Nanobody variants against a mycobacterial peroxynitrite isomerase

The target is a peroxynitrite isomerase from Mycobacteriales, possibly a single domain of it. Its site consists of strands rich in aromatic and other nonpolar side chains, bordered by loops carrying charged residues.

Target sequence: MSEEKTPHGVLGPLAGFAGRWAGGGEGHYPTIDDFAYEEEIDFSWDGRPFLTYLSRTWAPGRARPMHTETGFLRAVGGGEAELLVTQPTGFTEIHRGPAESGGPGDAVFAPEQLHIAGSPDAKPVHGVRRRFTVDGDTLTYELWMAHADTPMTHHLSAALHRRG

Starting nanobody: DVQLVESGGGLVQPGGSLRLSCAASGFTFSTADMGWFRQAPGKEREFIGAIDGDSGSTYYEVSEKGRFTISRDNSKNTLYLQMNSLRPEDTAVYYCAASELPTFLFVFEYWGQGTLVTVSS

Here is the predicted structure of the unmutated complex.
Amino acid sequence: MSEEKTPHGVLGPLAGFAGRWAGGGEGHYPTIDDFAYEEEIDFSWDGRPFLTYLSRTWAPGRARPMHTETGFLRAVGGGEAELLVTQPTGFTEIHRGPAESGGPGDAVFAPEQLHIAGSPDAKPVHGVRRRFTVDGDTLTYELWMAHADTPMTHHLSAALHRRG
Amino acid sequence: DVQLVESGGGLVQPGGSLRLSCAASGFTFSTADMGWFRQAPGKEREFIGAIDGDSGSTYYEVSEKGRFTISRDNSKNTLYLQMNSLRPEDTAVYYCAASELPTFLFVFEYWGQGTLVTVSS
């Protein structure tokens, strides 16, 4: 099977993620007060069967930076994808599962966490679950986390709009 | 158990300086995010500044304009706030805060009980 030179031909169902996204989200967790944030996500493509992933967040009004994470979203064949994320807080995540597309510019990726690995002084994260949806020019995500004594619990929700 | 204990507060004249300390225990200090807040009587709690646990970068609320400096000493598990050119409006209870959350959004889990700073002639 020959490789297509288009995002859809190479990335398959991941093609809808490609681009730059900006918007905001909100956070909740049993151990903290509720908060809001602004976010930029870049899913960069260079023609290979993966996207480079970068997320950056700020306090509302871009008052100060808050968080960053980076990694890869890769096509693994058979309608499956993997998200590999590196956290500056000392751990890495591997997520794998089906990626689906209902049409041009749509995508759903709701993987299961396969592995989480931390350095000896990493923060005490025991699990992360993520769900990403692209619907035209809107990217949304949900994030669940198991941290310290808190079991897997919804933590973050965001909506971003395509910027390029 | 996590503990944050602020000290160094007291009465100081306008134009003076004060260094607050926050002794920390019960978490990995060298990689935790740490911050300082204050609350004047009848006012909401106000962010002063923070230090990123992983990069060591400091961030300050713009209104402080270089009068306050945050630093940490990992060998003593202690966070500091150096306050210079103090004014009566700096009178407040000052709080130390810390977070071990992996999503670094300057959202803090742990809080000290505070130390009172009074700036008055």

Numbering runs sequentially along each chain, without an antibody scheme. The binder initially lays its third binding loop, CDR3, across the strands, while CDR1, CDR2 and the framework meet the target's loops. All structures and binding effects here are computed estimates, and none has been tested experimentally. Each candidate is compared with the parent sequence, the best design up to that point.

1. What does F104I+L105Y do in CDR3, where F104 rests against target M66 and H67, and L105 against M66? The candidate is predicted to bind more weakly, so the parent sequence stays. It has no reliable pose from which to read contacts. Losing the ring at 104 may matter, but the two changes cannot be separated.

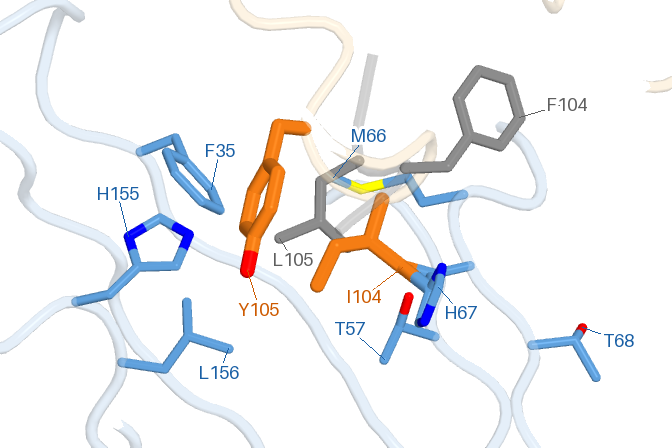
F104I+L105Y is shown with old side chains in gray, new ones in orange and target residues, including F35, M66 and H67, in blue. These views use one predicted model apiece and draw its polar contacts as dashes; only those that persist from model to model count as bonds in the text.

2. How does D54Y+E100I fare, when CDR2's D54 touches target T89 and CDR3's E100 makes a backbone hydrogen bond to target H147? The pair is predicted to strengthen binding and is carried forward. Y54 lies against target D121, and I100 against target P124 and H147. Binder L101 shifts from target H147 to H155, and binder P102 gains a backbone hydrogen bond to target T89. Trading two acids for better packing surfaces may explain the gain.

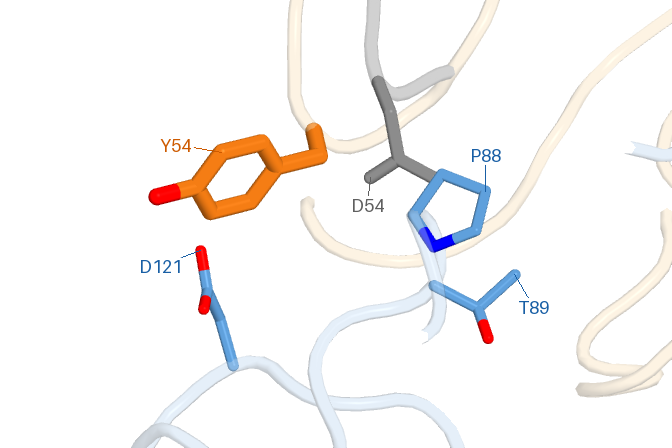
D54Y is shown with target P88, T89 and D121.

3. In CDR3, F106 grazes target R64, while E109 hydrogen-bonds to target T31 and H147 and touches I32. What follows from F106I+E109P? This candidate is expected to be a far weaker binder and is dropped. Its placement is uncertain, but proline cannot supply glutamate's side-chain hydrogen bonds and may distort the loop.

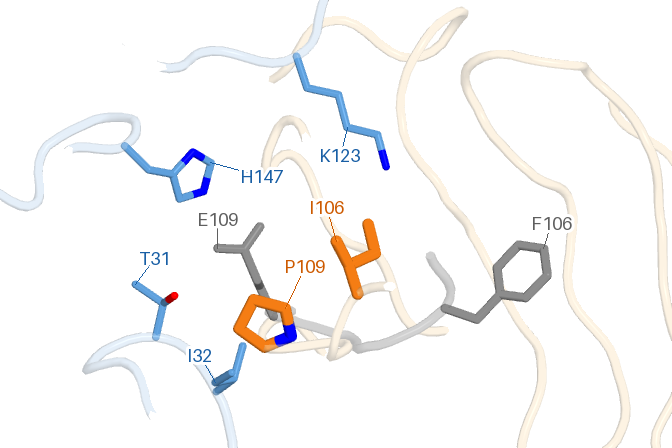
F106I+E109P is laid onto the parent pose beside target T31, I32, K123 and H147.

4. Binder T103 meets target M145 and hydrogen-bonds to H155 and, through the backbone, H67, while binder L105 pairs backbones with target M66. What does T103G+L105Q bring? It is predicted to diminish binding sharply, leaving the parent sequence in place. No dependable pose emerges. Glycine may loosen CDR3, and both changes remove nonpolar surface.

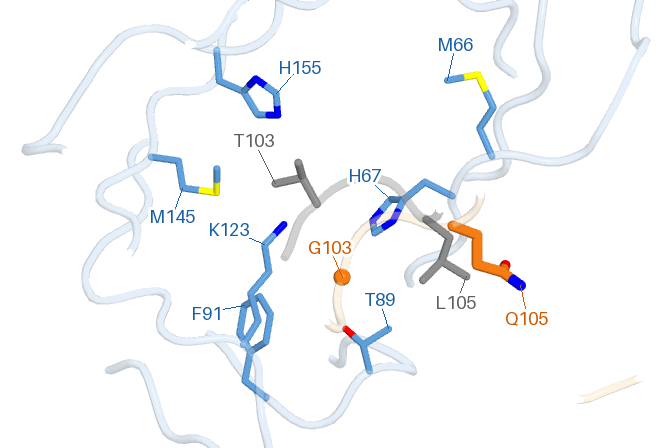
T103G+L105Q appears among target M66, H67, M145 and H155.

5. What about F106S+E109D, at the binder's light contact with target R64 and its hydrogen bonds to target T31 and H147? The candidate is predicted to bind much worse and is set aside. It cannot be placed with confidence. Aspartate keeps the charge but may lack the reach, and serine removes a ring that could support the loop.

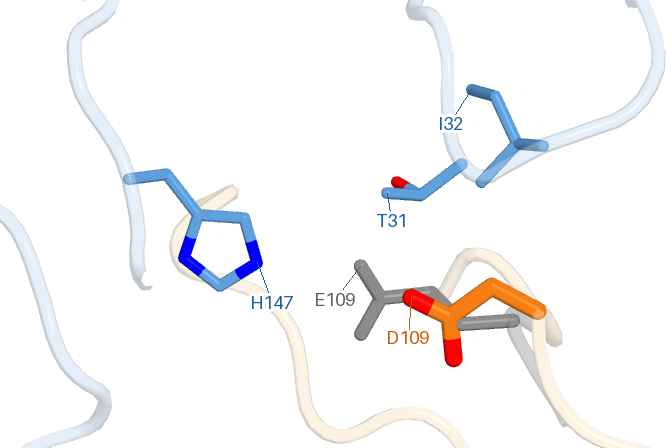
E109D is overlaid on the parent pose near target T31, I32 and H147.

6. Binder T31 in CDR1 touches target D121, and CDR3's P102 sits against target F91, M145 and H147, with a backbone hydrogen bond to T89. How does T31D+P102I compare? It is predicted to weaken binding greatly and is not kept. The pose is unresolved, though an acid near target D121 could be repelled, and isoleucine gives up proline's hold on the backbone.

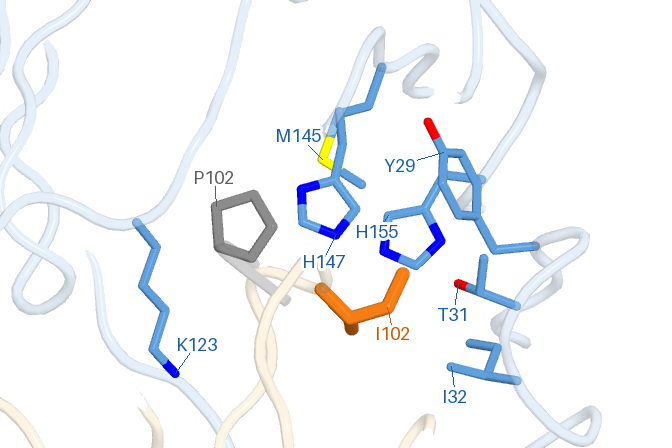
P102I is laid onto the parent pose with target Y29, I32, M145 and H147.

7. Binder L101 touches target I32 and H155 and makes a backbone hydrogen bond to K123, while binder F104 nestles among target F35, Y37, T57, M66, H67 and L156. What comes of L101K+F104W? A much weaker binder is expected, and the parent sequence stands. With no trustworthy pose, one can only suspect that lysine's charge or tryptophan's bulk fits these largely nonpolar surroundings poorly.

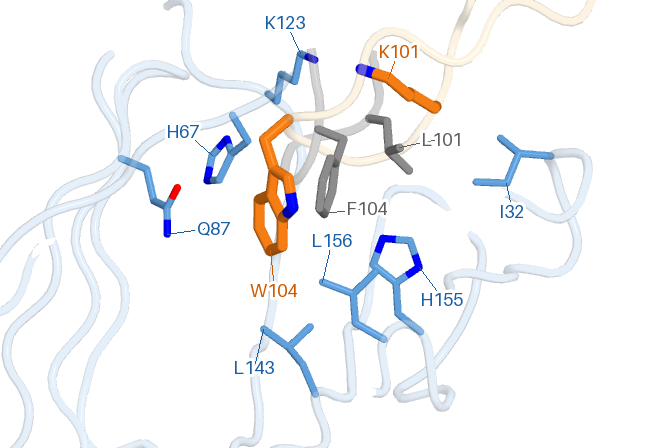
L101K+F104W is drawn with target I32, H67, K123, H155 and L156.

8. What happens with Y59F+L105M, given that CDR2's Y59 leans on target R64 and CDR3's L105 on target M66? The candidate is predicted to bind far more weakly and is discarded. It yields no reliable pose. Both changes are chemically mild, and the parent's contacts do not explain so large an effect.

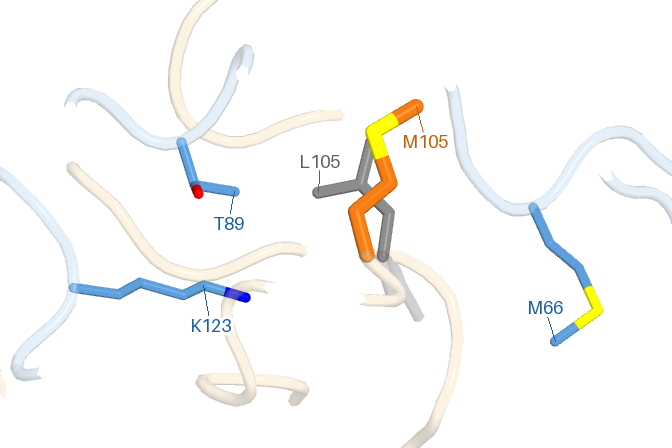
L105M is shown beside target M66, T89 and K123.

9. Binder D33 in CDR1 forms a salt bridge with target K123, and binder Y59 touches target R64. Where does D33N+Y59W lead? The pair is predicted to diminish binding substantially, so neither change stays. The placement is doubtful, but asparagine lacks the charge for the salt bridge, and tryptophan may crowd the target loop.

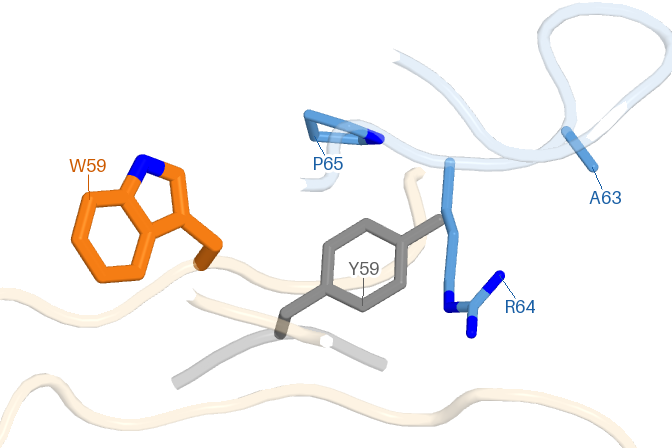
Y59W appears next to target A63, R64 and P65.

10. How does Y54R+Y59R affect CDR2, whose Y54 and Y59 lie against target D121 and R64, respectively? The candidate is predicted to bind far worse and is dropped. No convincing pose is found. Although R54 could in principle pair with target D121, R59 might be repelled by target R64, and both aromatic surfaces are gone.

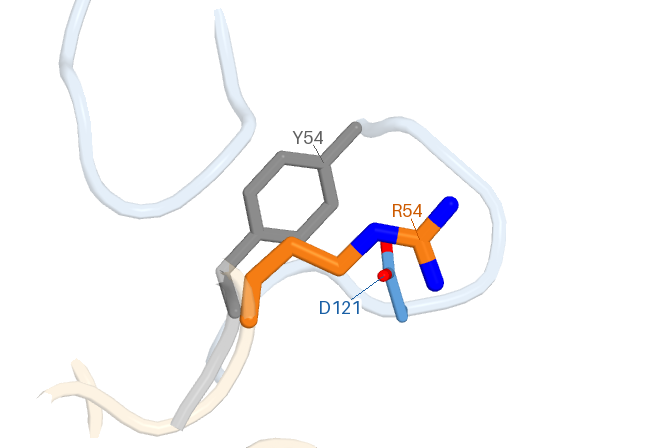
Y54R is overlaid on the parent pose beside target D121.

11. Binder T31 touches target D121, and binder T103 engages target H67, M145 and H155. What is the effect of T31R+T103Q? It is predicted to weaken binding, and the parent sequence remains. The nanobody adopts a different pose, with R31 touching target A148 and forming a salt bridge to D149, and Q103 keeping only target M145. The new charge pair apparently fails to offset the rearrangement and lost hydrogen bonds.

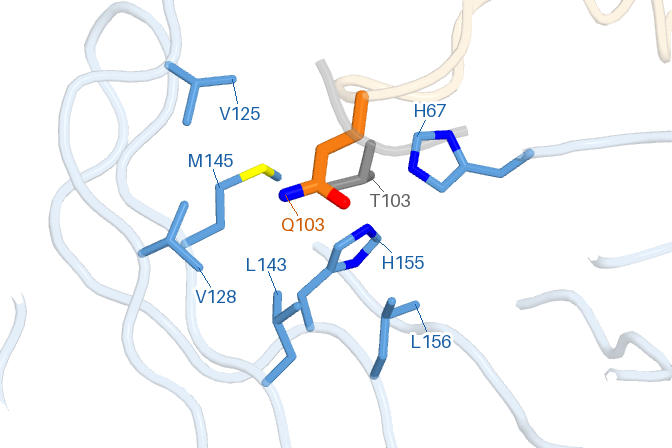
T103Q is drawn among target H67, V128, L143, M145 and H155.

12. What does I100E+V107L do, where binder I100 covers target P124 and H147, and binder V107 meets target I32 and F35? This is expected to be a much weaker binder and is not retained. Its contacts cannot be read reliably. Restoring the acid may cost nonpolar packing, and leucine may fit valine's space poorly.

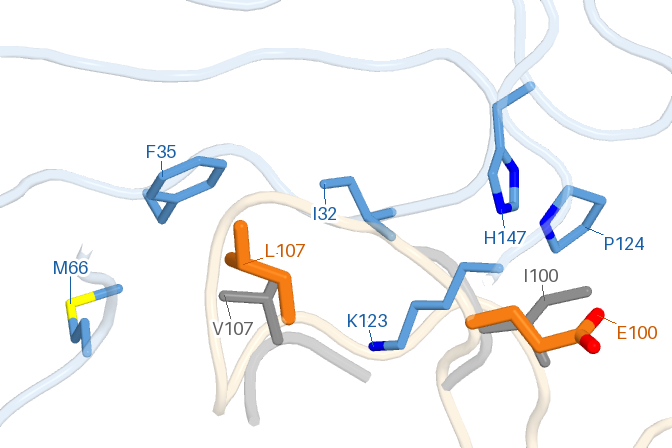
I100E+V107L is shown with target I32, F35, P124 and H147.

13. Binder Y54 rests on target D121, while binder T103 touches target M145 and hydrogen-bonds to H155 and H67. How does Y54L+T103F fare? The candidate is predicted to bind more tightly and becomes the parent sequence. L54 still meets target D121. F103 keeps the backbone bond to target H67 and fits against H67, Q87, F91, V128, L143 and M145. Filling this largely nonpolar pocket probably outweighs the loss of threonine's side-chain hydrogen bond and of backbone bonds at binder L101 and L105, though L54 may also contribute.

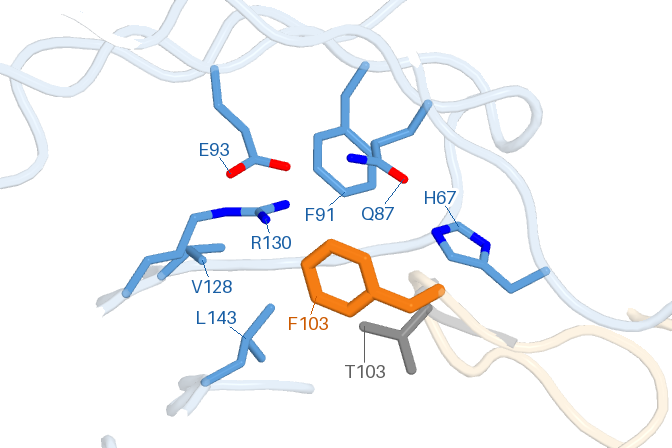
T103F appears among target H67, Q87, F91, V128 and L143.

14. What follows from D33I+F104H, when binder D33 pairs with target K123 and binder F104 occupies the hollow around target F35, Y37 and L156? The candidate is predicted to bind worse and is set aside. I33 touches target K123 without a salt bridge. H104 retains target F35 and hydrogen-bonds to H155 and, through the backbone, K123, while binder I100 leaves target P124 and H147. The added polar contacts seem a poor exchange for the lost packing and charge pair.

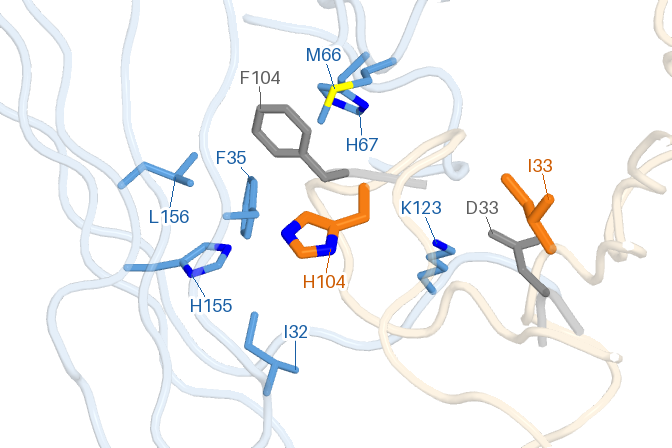
D33I+F104H is drawn with target F35, M66, H67, K123 and H155.

15. Binder I100 lies on target P124 and H147, and binder F103 reaches target F91, V128 and L143. What does I100E+F103G bring? It is predicted to weaken binding severely, so the parent sequence holds. E100 keeps target P124 but loses H147, and G103 retains only the backbone bond to target H67. The emptied pocket is a likely cause, with the acid possibly adding to it.

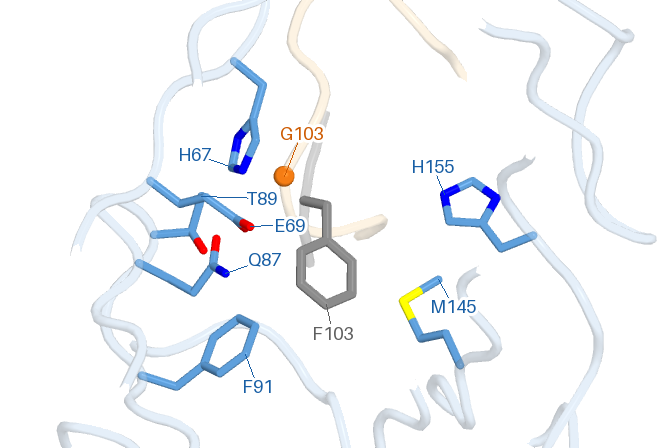
F103G is shown near target H67, Q87, F91 and M145.

16. How does L105Y+F106Y compare, now that binder L105 only brushes target T89 and K123, and binder F106 skims target R64? The pair is predicted to boost binding, and both changes join the parent sequence. Y105 settles against target M66 and Y106 against target R64, while binder T31 loses its contact with target D121. Fuller contact along this edge may account for the gain. Since L105Y also appears in candidate 1, the setback there may reflect F104I or the different parent.

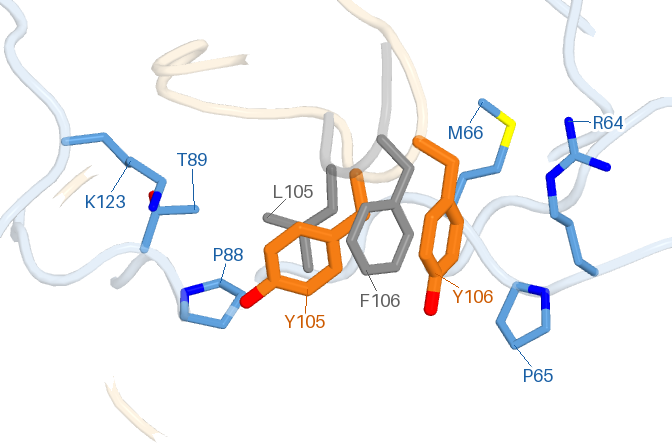
L105Y+F106Y appears beside target R64, M66, T89 and K123.

17. Binder D33 makes its salt bridge to target K123, and binder E109 engages target T31, I32 and H147. What comes of D33T+E109Q? A weaker binder is expected, and neither change is kept. T33 hydrogen-bonds to target K123, and Q109 holds only a hydrogen bond to target T31. Neutral polar groups appear to replace these acids only in part.

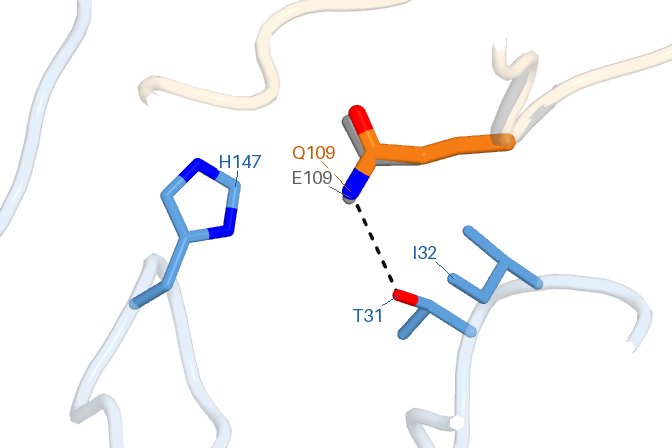
E109Q is drawn with target T31, I32 and H147.

18. What happens with P102L+Y106L, where binder P102 sits against target F91, V125, M145 and H147, and binder Y106 against target R64? The candidate is predicted to bind much more weakly and is dropped. Its pose is uncertain. As in candidate 6, losing proline may disturb the loop's shape, although the missing ring at 106 could matter too.

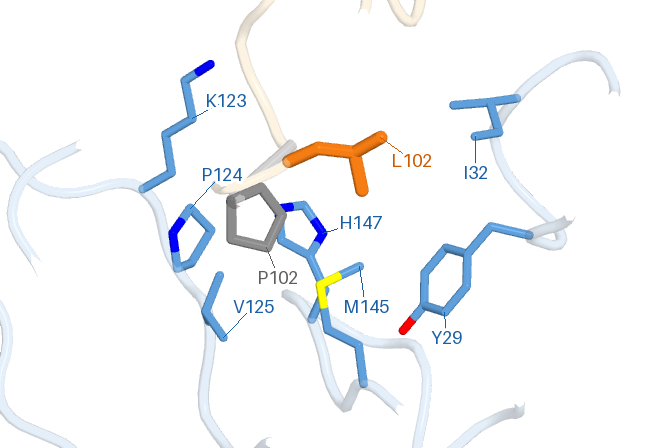
P102L is shown among target Y29, V125, M145 and H147.

The best design overall is candidate 16, which carries D54L+E100I+T103F+L105Y+F106Y relative to the start. It is predicted to bind far more tightly than the starting nanobody, and its interface is modeled with confidence.

Final nanobody: DVQLVESGGGLVQPGGSLRLSCAASGFTFSTADMGWFRQAPGKEREFIGAIDGLSGSTYYEVSEKGRFTISRDNSKNTLYLQMNSLRPEDTAVYYCAASILPFFYYVFEYWGQGTLVTVSS

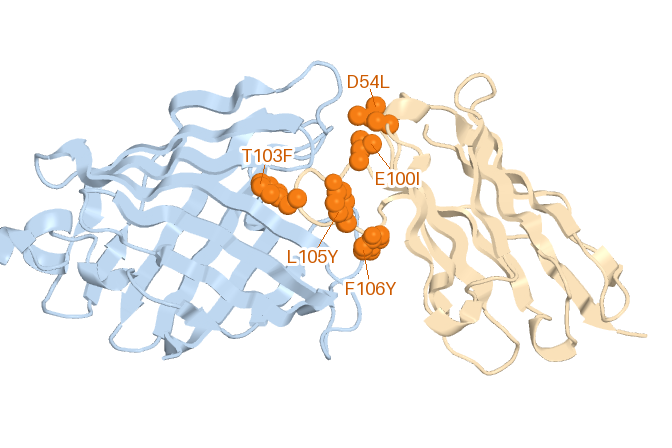
The final complex shows the target in pale blue and the binder in pale orange, with side chains that differ from the start as orange spheres.

For this target, the predictions favor a largely nonpolar CDR3 with an aromatic center, although paired changes leave each position's share an inference. Binder F103 fills the pocket by target F91, V128 and L143, and binder F104 the hollow by target F35, Y37 and L156. Around them, the favored binder has aliphatic residues at 100, 101 and 107, proline at 102, and tyrosines at 105 and 106 against target M66 and R64.

At the rim, the predictions favor binder D33 opposite target K123, binder E109 within reach of target T31 and H147, an uncharged packing residue at binder position 54, and tyrosine at 59. Framework salt bridges from binder R45 and E61 to target D33 and R64 appear in both the starting and final models but are never varied. The predictions argue against neutralizing the binder's acids at 33 and 109, putting charge at 100 or 101, replacing proline at 102, placing glycine at 103, exchanging phenylalanine at 104, or removing the ring at 106.